Interviewer: The target is a cyclic nucleotide-binding domain-containing protein from Alphaproteobacteria.

Target sequence: MEQILVAAATLPVSVLGPRAVLVNEGARTGKLYILKSGDLEVVRDGSTVAAIGDPGSVIGDMSALLDLPHSATVRTRNGAEVHVADDADAFLDAHPAAARHIAKLLAARLHKTTALLVDMRRQAKVREDQVMFDKIFALLE

Starting minibinder: DDDEDAAAAAFRNRLRFLILDAIEVLFYALKMADPDDDERRSDLLEKISELLQLLASIPASPADQEADRRRVAPLRPLFAARREEFRRRRRQ

The predicted pose of the binder on its target:
């Protein structure tokens, strides 16, 4: 957590007021954002699906690193300050501890996704769905 | 029956969401993998390919078609580009 904020201290800070859009769904900015302070929300199809309030939280890492469109809109709730890396690859190349931090976040995300899939398998009532889950689990091992 | 149909649609949408998350993490793992580790890179490409096939077998509901289009459509060209990069490096 602190390691990413130490690296981010070298980056410009953007200050956003309440309900300001940080990234729009579908946009490809190539930028990585790190929350310095305040709170953000993730919006998909008009609905808030997640909140982000922990300093050091990373936004846009998958889009920037994989050259994919953003999968959701991210906006402030009550305002926020964010560190802006205009070139995500360059930032991570210069800061290996930040790159290791992002790798740990992604491993944790995959672990959580797998746990949710285990819960869904328990709820599956159709044999075809159950077989599909078994295949997914074999792939994610 | 209406409850069962709605529950089945919600179940499929949640499953598609989780498969998409897993695919993205695997693409990241591929990006960060040792470029000379052909075995690991080939294994990751195979896993991504299998998950893309599973994703295609679970159609988006009409309510989710636009969001799915934005998220799903770029995955095929990304996969093709990463497979071509792997094949090109192996030739060299």
């Amino acid at each position: 957590m602190e390691q990413i904020l130490v690296a981010a201290a070298t980056l410009p800070v953007s200050v956003l007021g309440p309900r300001a859009v940080l990234v729009n769904e579908g946009a490809r900015t190539g930028k990585l954002y790190i929350l310095k302070s305040g709170d953000l929300e993730v919006v998909r199809d008009g609905s808030t699906v997640a909140a982000i309030g922990d300093p050091g939280s990373v936004i846009g890492d998958m889009s920037a690193l994989l050259d994919l469109p953003h999968s959701a809109t991210v906006r402030t709730r009550n305002g926020a300050e964010v560190h802006v890396a205009d070139d995500a690859d360059a930032f991570l190349d210069a800061h290996p501890a930040a790159a290791r931090h992002i790798a740990k976040l992604l491993a944790a995300r995959l672990h959580k996704t797998t746990a949710l899939l285990v819960d869904m398998r328990r709820q599956a009532k159709v044999r075809e769905d159950q077989v599909m889950f078994d295949k997914i689990f074999a792939l994610l091992e | 029956d209406d409850d069962e149909d709605a529950a089945a649609a919600a179940f499929r949408n949640r499953l598609r969401f989780l498969i998409l998350d897993a695919i993205e993490v695997l693409f990241y793992a591929l990006k960060m993998a040792d470029p000379d580790d052909d075995e690991r890179r080939s294994d990751l490409l195979e896993k991504i390919s299998e998950l893309l096939q599973l994703l295609a077998s679970i159609p988006a509901s009409p309510a989710d078609q636009e969001a799915d289009r934005r998220r799903v459509a770029p995955l095929r060209p990304l996969f093709a580009a990463r497979r071509e990069e792997f094949r090109r490096r192996r030739r060299q």

Every structure and outcome here is a computed prediction, and no binding has been measured.

What does Tyr28→Leu/Glu50→Phe do to the binder? Tyr28 rests against the target's Met62, Leu65, Ile102 and Leu106, while Glu50 forms a salt bridge with its Lys135.

Designer: Predicted affinity falls sharply, and the binder has no reliable placement. Phenylalanine cannot keep the salt bridge, which may contribute, but either substitution could be responsible.

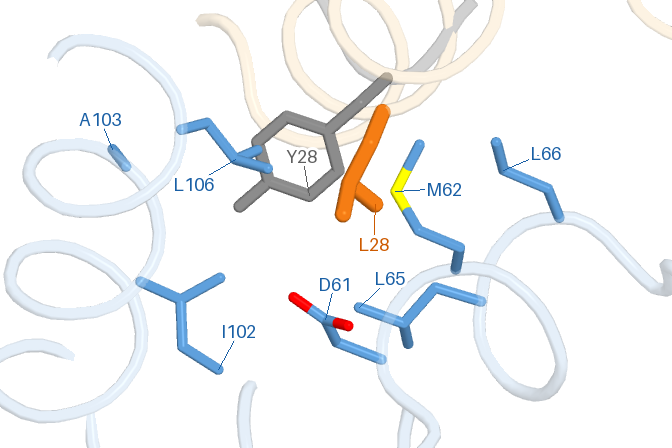
Tyr28→Leu near target Met62, Leu65, Ile102 and Leu106, with the old side chain gray, the new one orange and target residues blue. In every panel, a dashed line is a polar contact in that particular model; only those that persist from model to model count as bonds in the text.

Interviewer: And Leu15→Phe/Glu50→Arg/Arg71→Asn? Leu15 touches target Met132 and Phe133, Glu50 pairs with Lys135, and Arg71 sits near the target's like-charged Arg44.

Designer: This is predicted to be very damaging, leaving the binding mode uncertain. Arginine at 50 could repel Lys135, outweighing any relief near Arg44.

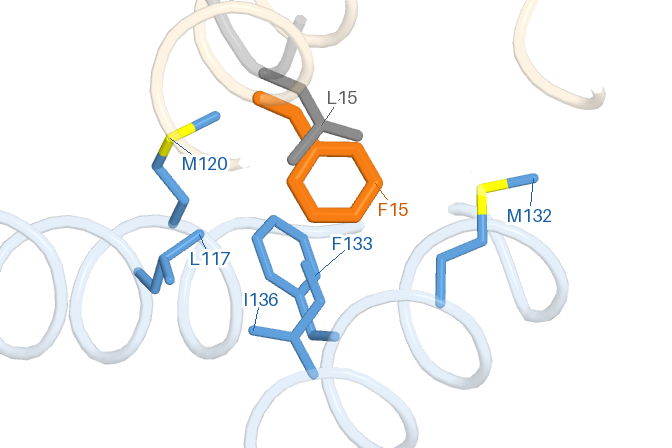
Leu15→Phe with target Met132, Phe133 and Ile136.

Interviewer: Next is Phe11→Tyr/Phe27→Tyr/Ala67→Val. On the target, Phe11 meets Met120, Ala124 and Phe133, Phe27 meets Leu66, and Ala67 grazes Glu25 and Asp45.

Designer: It is expected to reduce affinity greatly. Tyr11 hydrogen-bonds to Met120's backbone but loses Ala124 and Phe133. Tyr27 keeps Leu66, and Val67 has no lasting partner. Binder Lys31 also loses its salt bridge to target Asp89. One hydrogen bond apparently cannot repay these losses.

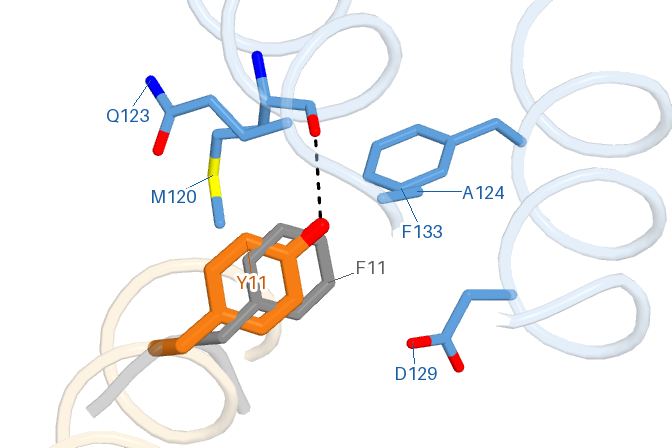
Phe11→Tyr with target Met120, Ala124 and Phe133.

Interviewer: What about Phe11→Met/Leu15→Ala/Ile19→Arg? These first-helix residues cover the target's Met120, Phe133 and Ile136, among others.

Designer: Predicted affinity drops steeply, with no dependable arrangement of the complex. Shrinking Leu15 and putting a charge beside Ile136 plausibly spoil a hydrophobic patch.

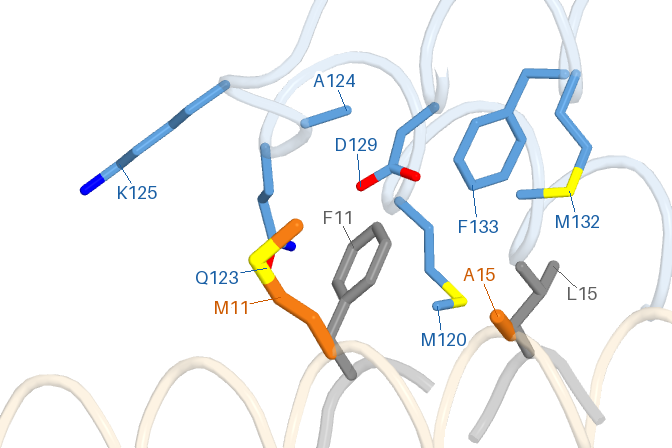
Leu15→Ala/Phe11→Met laid onto the baseline's pose, with target Met120, Met132 and Phe133.

Interviewer: How does Leu18→Tyr/Phe27→Tyr/Arg82→Met fare? Leu18 lies against target Thr113, Leu116 and Leu117. Phe27 contacts Leu66, which Arg82 only brushes.

Designer: It is predicted to be very harmful, and the docking becomes uncertain. Tyrosine may be too bulky at 18, though Phe27→Tyr also appeared in an earlier unfavorable variant.

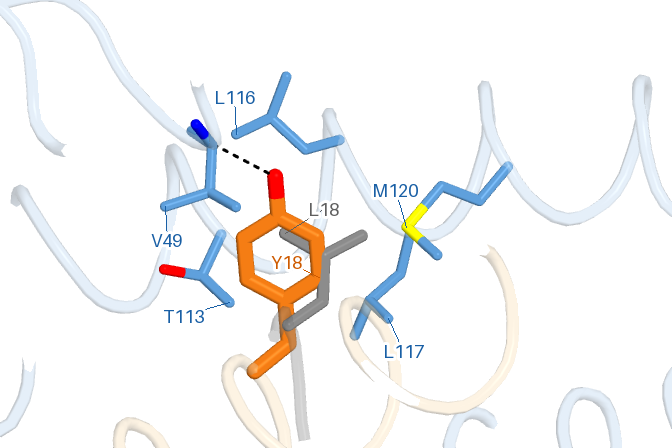
Leu18→Tyr with target Thr113, Leu116 and Leu117.

Interviewer: Take Lys31→Arg/Ile58→Gln. Lys31 touches target Leu65 and pairs with Asp89, while Ile58, in a loop, leans on target Met132.

Designer: Predicted affinity falls. Arg31 keeps both partners and adds a hydrogen bond to Leu65's backbone, and binder Arg12 gains a salt bridge with target Asp129. But Gln58 scarcely reaches Met132, so lost hydrophobic contact may be the cost.

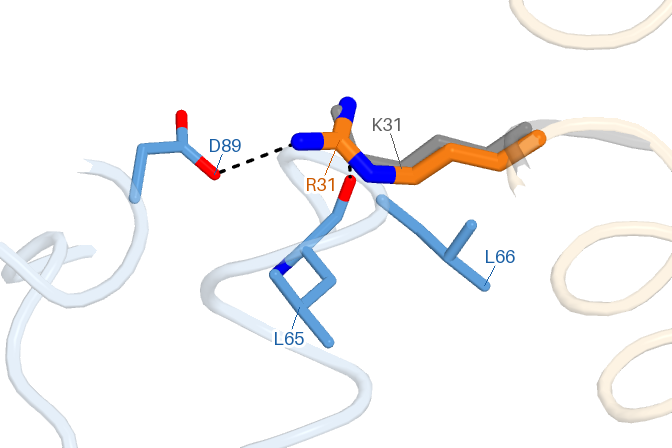
Lys31→Arg with target Leu65, Leu66 and Asp89.

Interviewer: And Phe11→Met/Pro74→Ile? Phe11 sits among target Met120, Ala124 and Phe133, and Pro74 touches target Pro69.

Designer: The pair is expected to reduce affinity severely, and no clear binding mode emerges. Flexible methionine may replace the flat ring poorly, or removing proline may reshape the third helix.

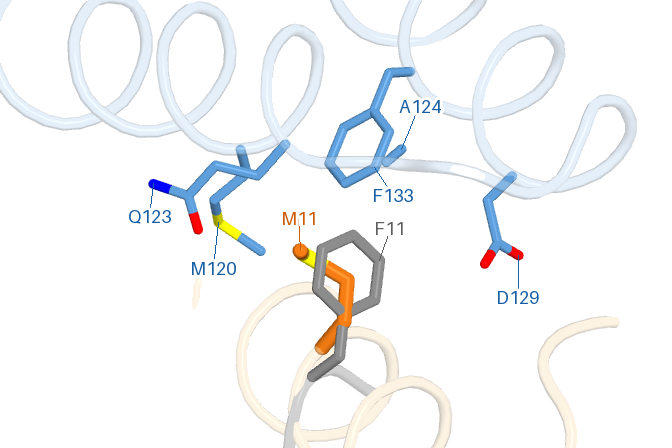
Phe11→Met with target Met120, Ala124 and Phe133.

Interviewer: What happens with Arg14→Tyr/Ala67→Ile? Arg14 lies along target Met120, and Ala67 just reaches target Glu25 and Asp45.

Designer: Predicted affinity plunges, and the binder's position is unresolved. Both replacements are less adaptable in tight spaces, but the old contacts do not reveal the cause.

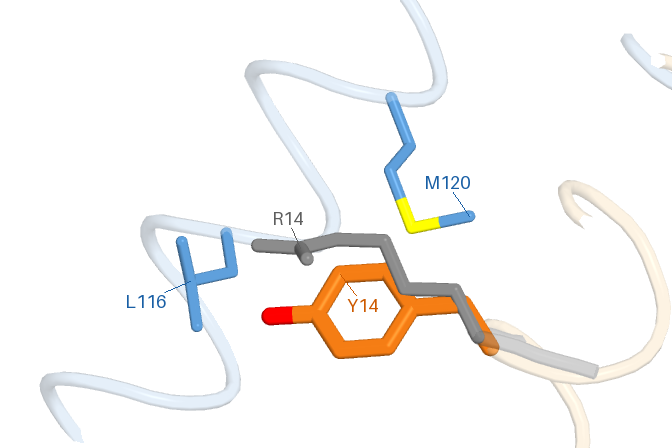
Arg14→Tyr with target Leu116 and Met120.

Interviewer: Consider Arg14→Gln/Phe17→Tyr/Leu18→Glu. Arg14 contacts target Met120, Phe17 skims Arg44, and Leu18 covers Thr113, Leu116 and Leu117.

Designer: This is predicted to be harmful. Gln14 retains Met120, and Tyr17 has no consistent partner. Glu18 keeps its neighbors and hydrogen-bonds to Thr113, but holding a charge against two leucines is probably costly.

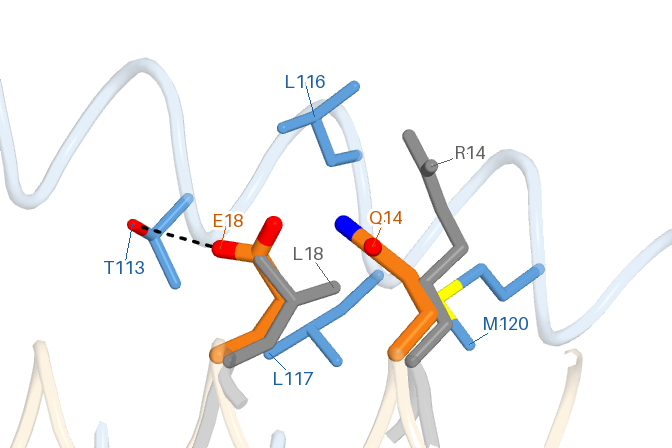
Leu18→Glu/Arg14→Gln with target Thr113, Leu116, Leu117 and Met120.

Interviewer: What of Arg14→Ile/Glu50→Met? Arg14 touches target Met120, while Glu50 pairs with Lys135 and touches Leu139.

Designer: It is predicted to be highly damaging, with no trustworthy placement. Every replacement of Glu50 so far removes the negative charge beside Lys135, suggesting that the pairing matters, although none came alone.

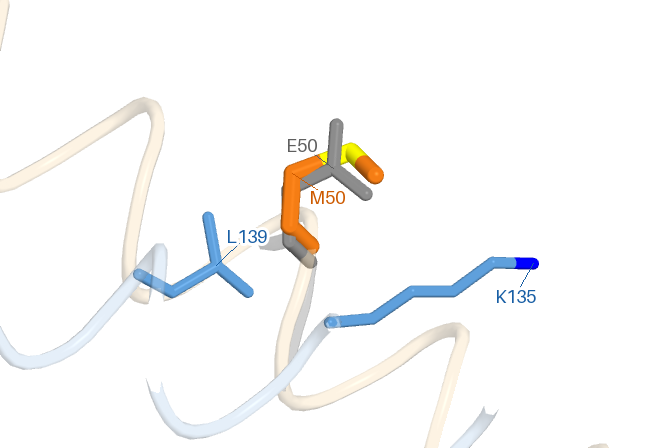
Glu50→Met with target Lys135 and Leu139.

Interviewer: And Leu15→Phe/Leu51→Phe? Leu15 meets target Met132 and Phe133, and Leu51, on the second helix, meets target Leu139.

Designer: Predicted affinity falls a long way, and the complex is poorly defined. Both sites stay hydrophobic, so the trouble is probably size or shape.

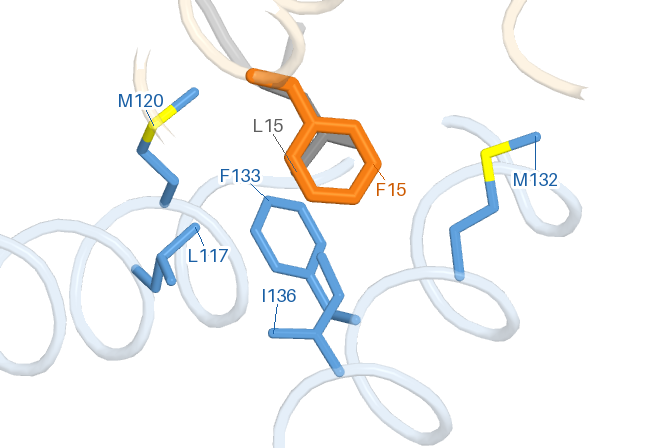
Leu15→Phe with target Leu117, Met132, Phe133 and Ile136.

Interviewer: Then comes Leu18→Arg/Tyr28→His. Leu18 faces the target's patch around Leu117, and Tyr28 the one around Leu65 and Ile102.

Designer: That is expected to reduce affinity drastically, leaving no convincing docking. Both patches are largely nonpolar and would probably compensate poorly for burying arginine or histidine.

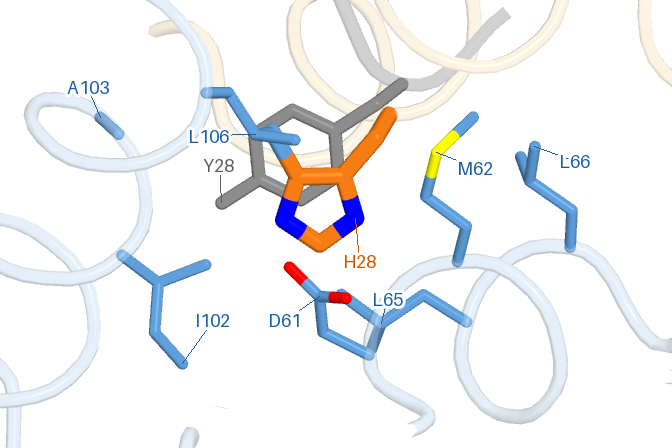
Tyr28→His with target Met62, Leu65, Ile102 and Leu106.

Interviewer: How about Ile58→Arg/Leu75→Arg? Ile58 contacts target Met132, and Leu75 contacts target Leu68.

Designer: It is predicted to be strongly harmful, with the binder's placement in doubt. Two hydrophobic contacts receive charges, and position 58 may suit arginine no better than glutamine.

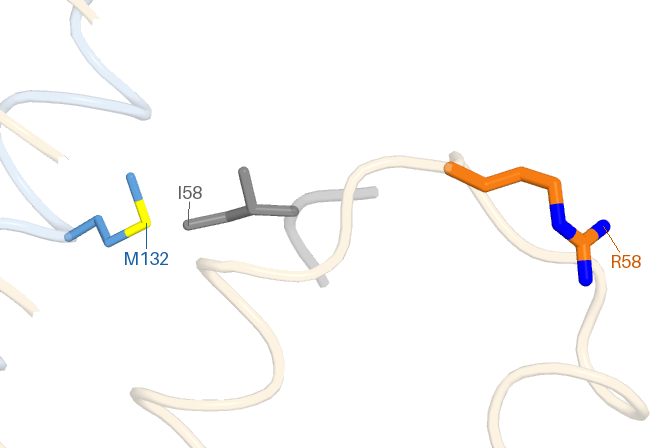
Ile58→Arg laid onto the baseline's pose, with target Met132.

Interviewer: What does Glu24→Gln/Tyr28→Gly do? Glu24 touches target Leu68, and Tyr28 lies against Met62, Leu65, Ile102 and Leu106.

Designer: Predicted affinity rises, and this variant becomes the baseline. Gln24 hydrogen-bonds to target Arg109, while Gly28 makes only glancing contacts. Binder Phe11, Asp21 and Val25 gain contacts with target Gln123, Thr113 and Leu106, respectively, though Leu15 loses Met132 and Leu75 loses Leu68. Removing the side chain may let the helix settle in a way leucine and histidine would not, but neither substitution can be credited alone.

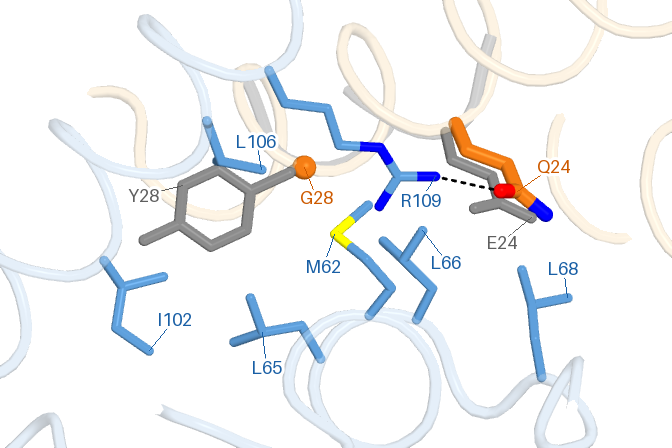
Tyr28→Gly/Glu24→Gln with target Met62, Leu66, Leu68, Leu106 and Arg109.

Interviewer: On that baseline, what about Ala8→Arg/Met32→Leu/Pro74→Glu? Ala8 has no regular partner, Met32 touches target Ala99 and Ile102, and Pro74 now touches Leu68.

Designer: The combination is expected to enhance affinity and is carried forward. Leu32 nestles against Leu65, Ile102 and Ala103, Glu74 meets Leu68 and Pro69, and Arg8 stays unengaged. Binder Arg71 moves away from target Arg44, contacting Leu68 and hydrogen-bonding to Pro69's backbone. Leucine's fit and the eased repulsion could both contribute.

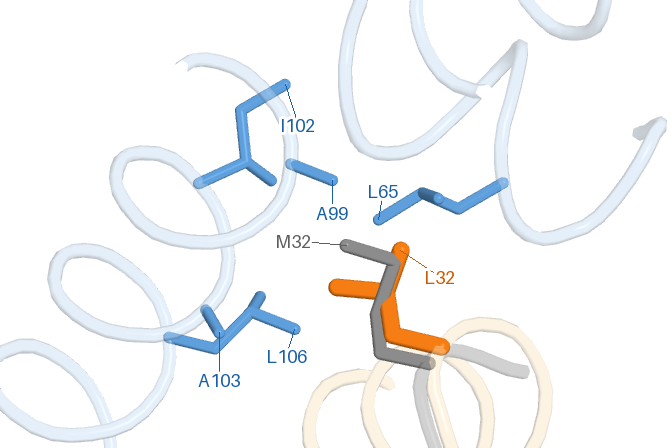
Met32→Leu with target Leu65, Ala99, Ile102 and Ala103.

Interviewer: And Arg14→Lys/Leu18→Ala? Arg14 touches target Met120, and Leu18 now spans Thr113, Leu116, Leu117 and Met120.

Designer: Predicted affinity falls below the baseline. Lys14 keeps Met120, but Ala18 reaches only Leu117, probably leaving a hollow. Binder Arg71 also loses its hold on target Leu68 and Pro69.

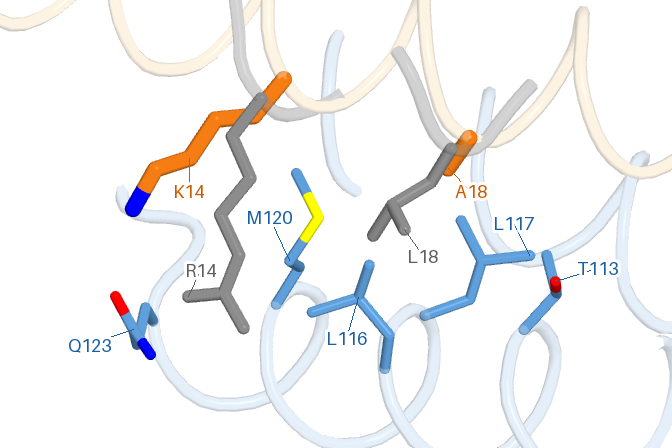
Leu18→Ala/Arg14→Lys with target Thr113, Leu116, Leu117 and Met120.

Interviewer: What about Arg14→Lys/Phe27→Ala/Asp43→Glu? Arg14 contacts target Met120, Phe27 contacts Leu66, and Asp43 has no persistent partner.

Designer: This is predicted to be damaging. Lys14 and Ala27 keep their partners, Glu43 finds none, and binder Glu74 gains a salt bridge with target Arg28. However, binder Arg71 again lets go of Leu68 and Pro69. That loss, the missing ring or the recurring lysine could be responsible.

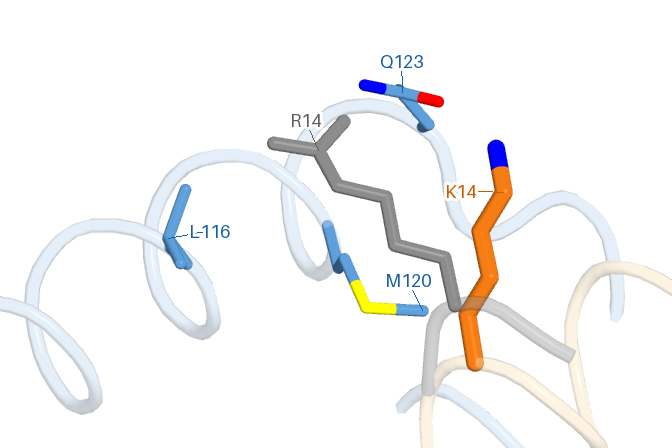
Arg14→Lys with target Leu116, Met120 and Gln123.

Interviewer: Which design is best overall?

Designer: The one carrying Ala8→Arg/Glu24→Gln/Tyr28→Gly/Met32→Leu/Pro74→Glu. Its predicted affinity is far above the starting design's, and its interface is modelled with confidence.

Final sequence: DDDEDAARAAFRNRLRFLILDAIQVLFGALKLADPDDDERRSDLLEKISELLQLLASIPASPADQEADRRRVAELRPLFAARREEFRRRRRQ

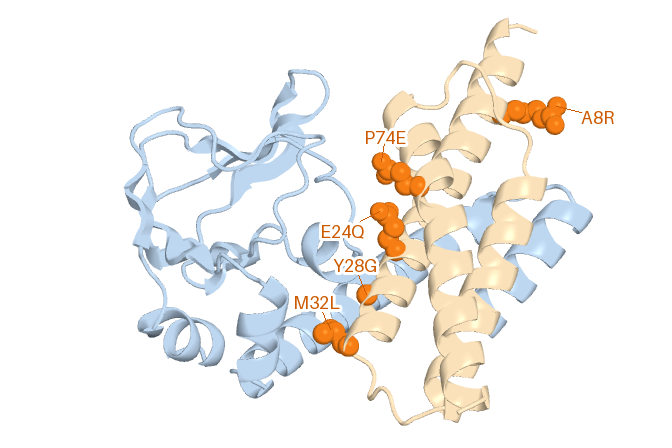
The final complex, with the target pale blue, the binder pale orange and side chains that differ from the start as orange spheres.

Interviewer: So what does this target want from a binder?

Designer: The predictions favor a well-fitted hydrophobic face on the first helix: Phe11 against target Met120 and Phe133, leucines at 15 and 18 against Phe133 and Leu117, Ile19 against Ile136, Val25 against Leu106 and Leu110, Phe27 against Leu66, and Leu32 against Leu65 and Ile102. Glycine at 28 is favored together with glutamine at 24, which ends up against Leu66.

Around that face, binder Asp21, Lys31 and Glu50 supply opposite charges to target Arg109, Asp89 and Lys135. Binder Arg14, Leu51 and Ile58 cover target Met120, Leu139 and Met132, while Arg71 and Glu74 hold the Leu68–Pro69 loop.

Because substitutions always came in groups, the warnings are inferences. The predictions argue against replacing the leucines at 15, 18 and 51 with rings, shrinking 15 or 18 to alanine, putting polar or charged side chains at 18, 19 or 58, and giving up Phe11, Arg14 or Glu50.